Designing a minibinder against the ribosomal silencing factor RsfS

The target is RsfS, a ribosomal silencing factor from an unclassified Elusimicrobiota bacterium. Its site spans helices, strands and loops, mixing aromatic, aliphatic and charged side chains.

Target sequence: MSKINYLKLAKEAAKIADGKKCSAVLLLSMKKFTVIAEYFVIATAESSPQRNAVINAVEKHFNESGGPAVLHRDGRSSESWSALDYGGLIIHIMSPEARSFFCLEKIWDGARQLEF

Starting binder, 73 residues: SAEEKIEELKKELEEVLEKGEAQLDEALEEIIETSSGSEVESLAKLAIGHFKPFVRIQKSIFEQRVKEVLENQ

The binder meets the site with two helices. Each step mutates the running best, initially this starting design. Every structure and binding outcome here is computed; nothing was measured.

Step 1 mutates F to D at position 54 and R to Q at position 65, for a large predicted loss. In the binder's second helix, F54 rests against target W81, L104 and I107, while R65 pairs with target D85 and hydrogen-bonds to the backbone of I36 and G87. The variant has no reliable pose, plausibly because it puts charge in a greasy patch and removes a salt bridge.

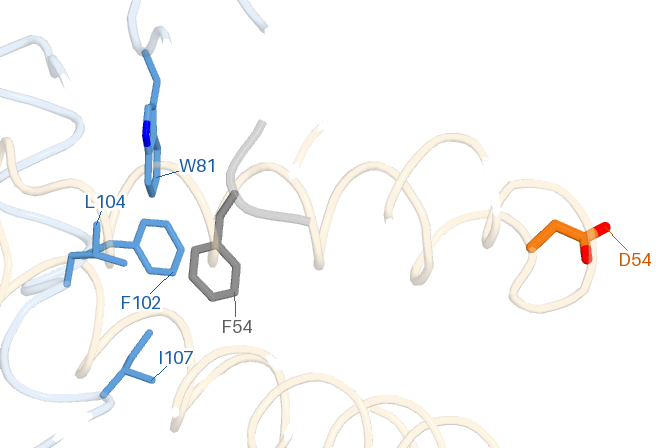
F to D at position 54, overlaid on the earlier pose, with the old side chain gray, the new orange, and target W81, L104 and I107 blue. Each close-up shows one of several predicted models, with close polar atoms joined by dashes; only those that persist from model to model count as bonds in the text.

Step 2 changes E to R at position 12 and G to E at position 20, and predicted affinity is far lower. In the first helix, binder E12 hydrogen-bonds to target T34 and the V35 backbone, while G20 grazes target F102 and I107. The variant cannot be placed confidently; losing an acceptor or crowding nonpolar residues with a charge could be responsible.

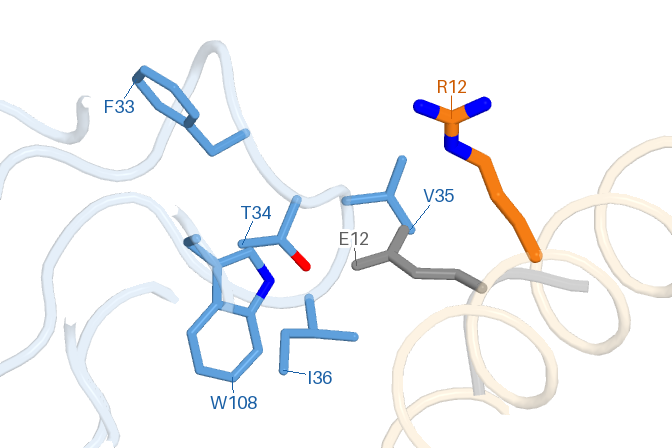
E to R at position 12, overlaid near target T34 and V35.

Step 3, H to I at position 50 with Q to R at position 64, brings a predicted gain. Binder I50 keeps histidine's contacts with target E97, A98, F101 and F102 and adds W81. Binder R64 trades packing on target H72 for L71 and a salt bridge to D85. Either better nonpolar packing or the new charge pair may help, and both mutations join the running best.

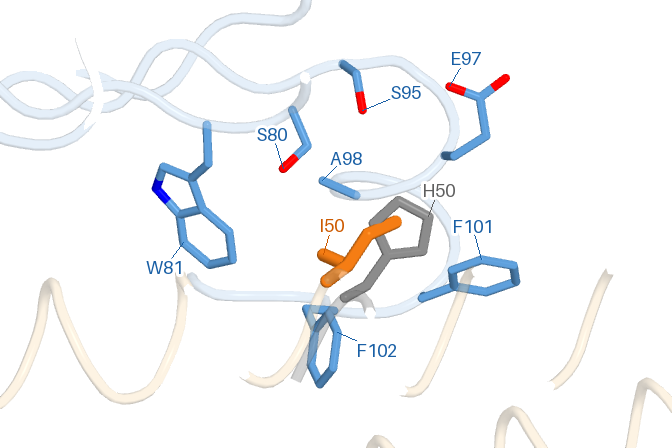
H to I at position 50, among target W81, F101 and F102.

Step 4 makes Q to Y at position 23 and F to M at position 54. The predicted loss is large. Tyrosine forfeits glutamine's hydrogen bond to the target C103 backbone, and methionine touches target W81 but no longer I107. Both changes may loosen the hold on this patch.

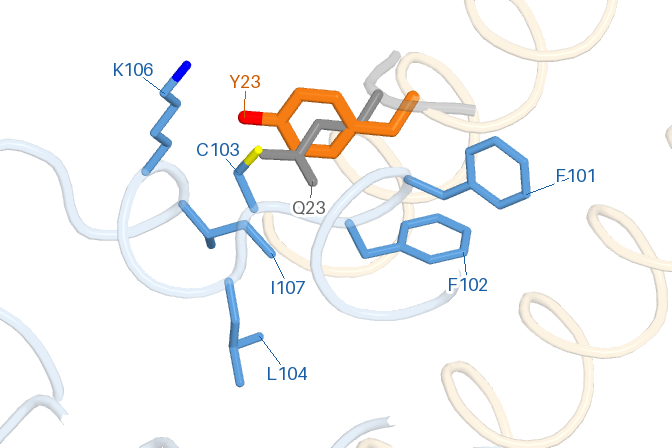
Q to Y at position 23, beside target F102, C103 and I107.

With A to F at position 47 and R to W at position 65, step 5 has much lower predicted affinity. No dependable pose emerges. Binder A47 sits against target F101, where a ring may not fit, and tryptophan cannot replace arginine's salt bridge to target D85.

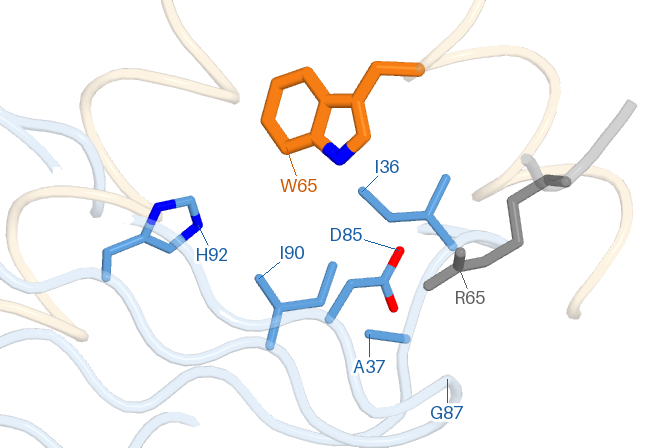
R to W at position 65, overlaid near target I36, D85 and G87.

Step 6 pairs I to F at position 31 with R to K at position 65, giving a large predicted loss. Binder position 31 still touches target F101. Lysine keeps the positive charge yet loses the target D85 salt bridge and both backbone hydrogen bonds, suggesting that arginine's reach and multiple donors matter beyond charge.

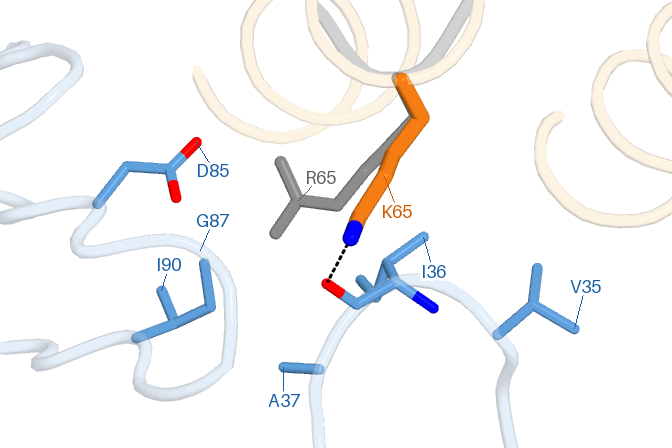
R to K at position 65, near target I36, D85 and G87.

Step 7 mutates P to I at position 53 and F to Y at position 62, and predicted affinity is higher. Binder I53 packs against target W81, which proline only brushes, and removing proline may also steady the second helix. Binder Y62 retains the contact with target I36. Their contributions cannot be separated, and both are carried forward.

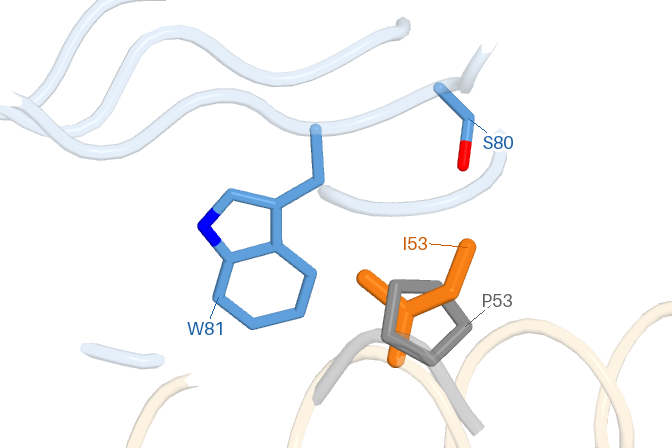
P to I at position 53, beside target S80 and W81.

In step 8, Q to N at position 23 and R to Q at position 65 produce a large predicted loss. Asparagine keeps the hydrogen bond to target C103 but stops packing against it. Glutamine holds target I36 while releasing D85 and G87. Several other first-helix contacts also disappear, so the damage may be distributed.

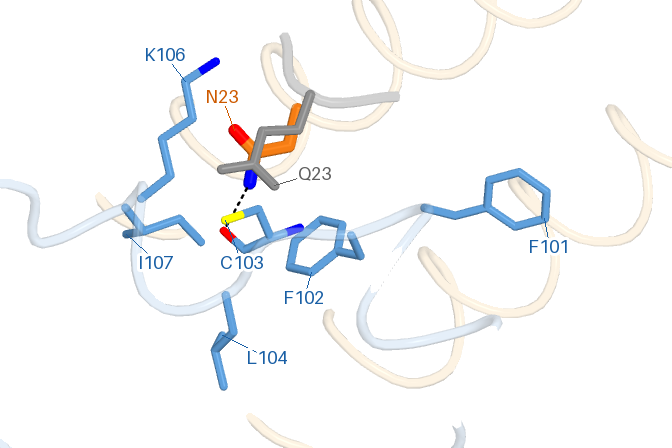
Q to N at position 23, beside target F102 and C103.

Step 9, I to V at position 61 with E to L at position 68, leaves predicted affinity about the same. The smaller valine still reaches target I36 and I90, and binder position 68 hardly engages the target in either form. Neither mutation is kept.

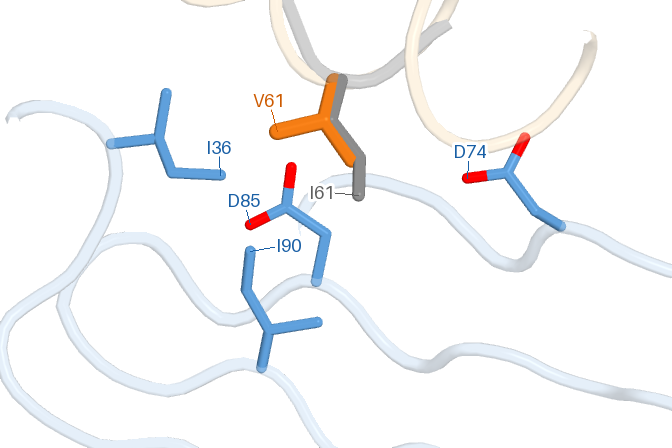
I to V at position 61, near target I36 and I90.

Step 10 introduces F to Y at position 54 and R to Y at position 64. Predicted affinity is far lower, and the pose is uncertain. In the running best, R64 forms salt bridges with target D74 and D85, which tyrosine cannot do. The hydroxyl added at binder position 54 may also suit its nonpolar surroundings poorly.

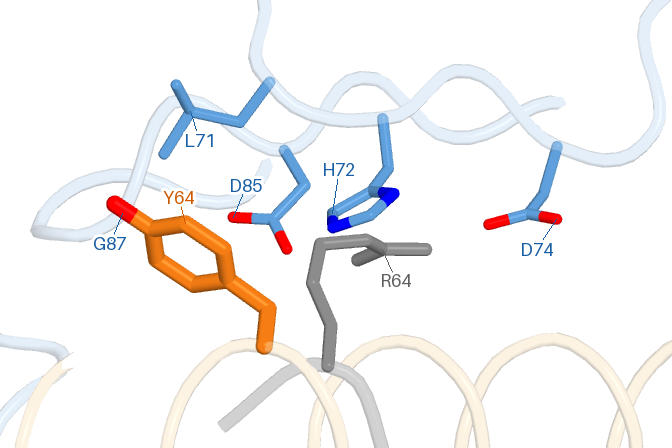
R to Y at position 64, near target H72, D74 and D85.

Step 11 changes A to K at position 22 and S to G at position 60, with essentially no predicted change. Binder position 22 makes no lasting target contact. Glycine drops serine's hydrogen bond to target D74, but binder R56 gains a salt bridge there, perhaps compensating. The running best stands.

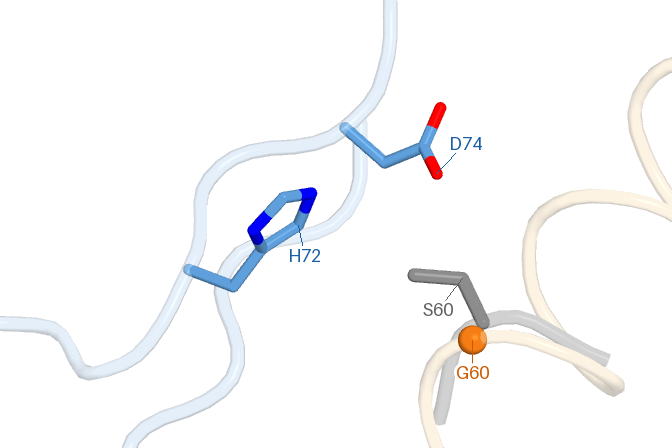
S to G at position 60, near target H72 and D74.

Step 12 combines F to R at position 54 with R to M at position 65, and the predicted loss is large. No trustworthy pose results. The chemistry appears mismatched twice: a charge faces the hydrophobic patch around target W81, and a nonpolar chain faces target D85.

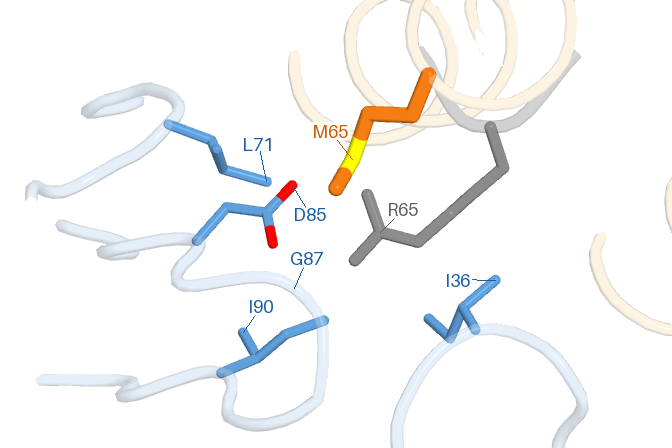
R to M at position 65, overlaid near target I36, D85 and G87.

After L to F at position 9 and E to K at position 12 in step 13, predicted affinity is lower. Phenylalanine preserves leucine's packing on target V35, but lysine loses glutamate's hydrogen bonds to target T34 and V35. Together with step 2, this suggests that the loop prefers an acceptor to a positive side chain.

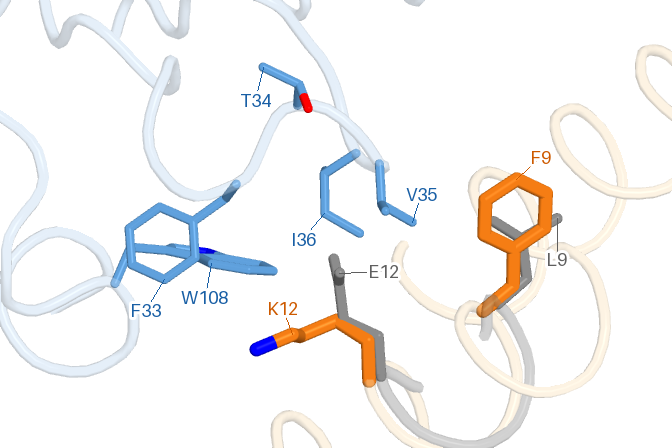
L to F at position 9 and E to K at position 12, beside target T34 and V35.

Step 14 makes F to D at position 54 and R to E at position 65, a large predicted loss. The binder finds no convincing placement. Aspartate presumably sacrifices the aromatic packing around target W81, while glutamate may repel target D85.

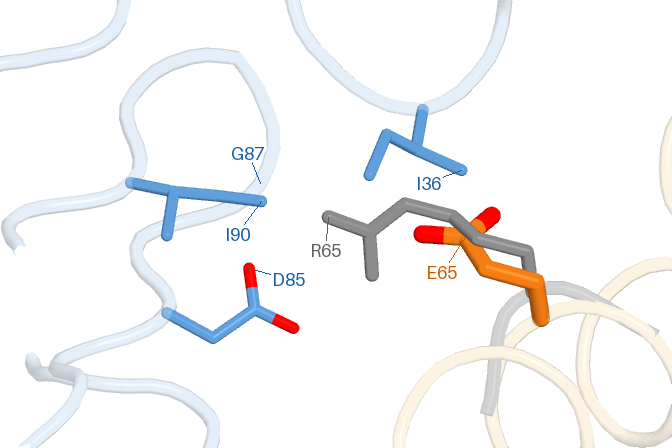
R to E at position 65, overlaid near target I36, D85 and G87.

Step 15 mutates R to Q at position 56 and R to I at position 64, leaving predicted affinity much lower. These binder arginines form salt bridges, R56 with target E79 and R64 with target D74 and D85. Neutral replacements cannot, which may explain why no clear pose remains.

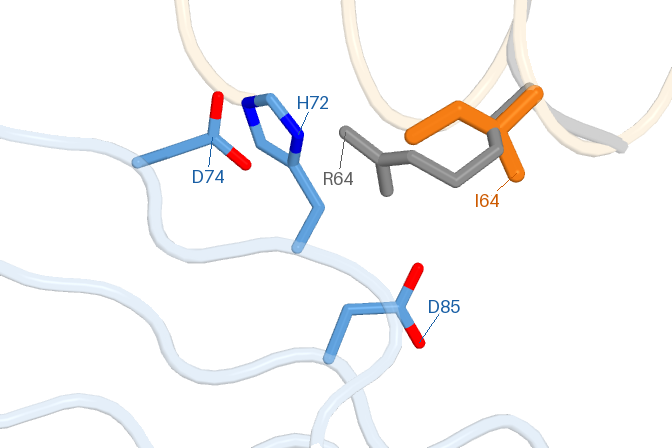
R to I at position 64, overlaid near target H72, D74 and D85.

For step 16, K to R at position 19 and L to I at position 46, predicted affinity is roughly unchanged. Arginine reproduces lysine's packing and backbone hydrogen bond at target I107, and isoleucine keeps target F101 while losing E97. These conservative mutations seem tolerated but are not retained.

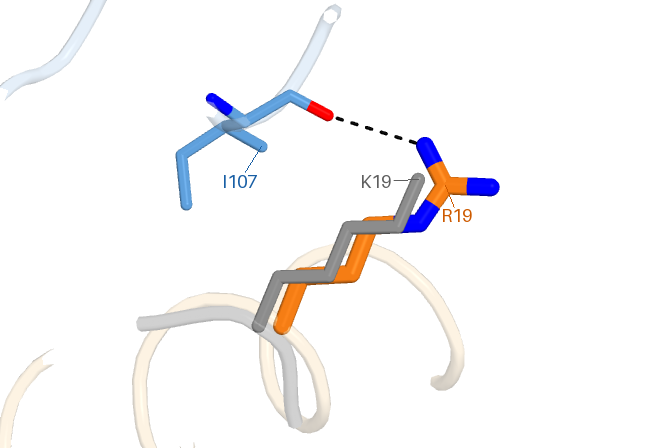
K to R at position 19, beside target I107.

Step 17 pairs L to F at position 24 with R to Q at position 65, for a predicted loss. Binder position 24 loses its contact with target F102. Glutamine hydrogen-bonds to the target backbone at V35 and I36 but gives up G87 and D85. The loss is smaller than in step 8, which shares this glutamine, so the accompanying mutation appears to matter too.

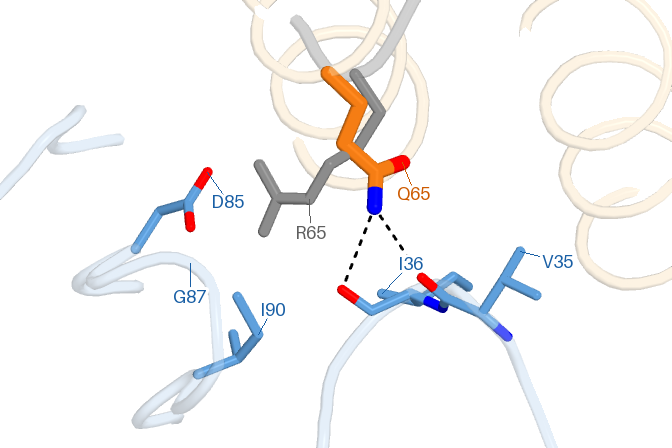
R to Q at position 65, near target V35, I36 and D85.

The best design overall comes from step 7, a large predicted gain over the start with a confidently modelled interface. It carries H to I at position 50, P to I at position 53, F to Y at position 62 and Q to R at position 64.

Final sequence: SAEEKIEELKKELEEVLEKGEAQLDEALEEIIETSSGSEVESLAKLAIGIFKIFVRIQKSIYERRVKEVLENQ

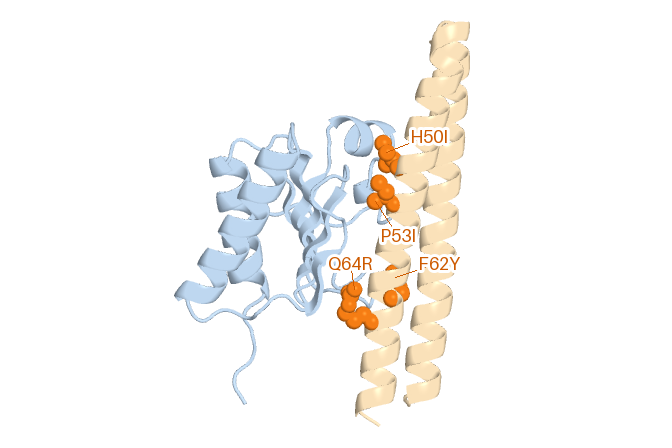
The whole final complex, with the target pale blue, the binder pale orange and the mutated side chains as orange spheres.

Because mutations always come in pairs here, preferences at single positions are inferences. The predictions favor a hydrophobic middle on the binder's second helix, with I50, I53 and F54 together covering target W81, F101, F102, L104 and I107. Farther along, they favor arginines: R64 facing target D74 and D85, and R65 bridging target D85 and the nearby loop backbones. On the first helix, they favor hydrogen bonding by E12 to target T34 and V35, and by Q23 to target C103.

Conservative changes at binder positions 19, 46 and 61 appear acceptable. The predictions argue against a positive charge at position 12, against neutralizing positions 56 and 64 together, and against replacing F54 or R65, even with relatives as close as tyrosine and lysine.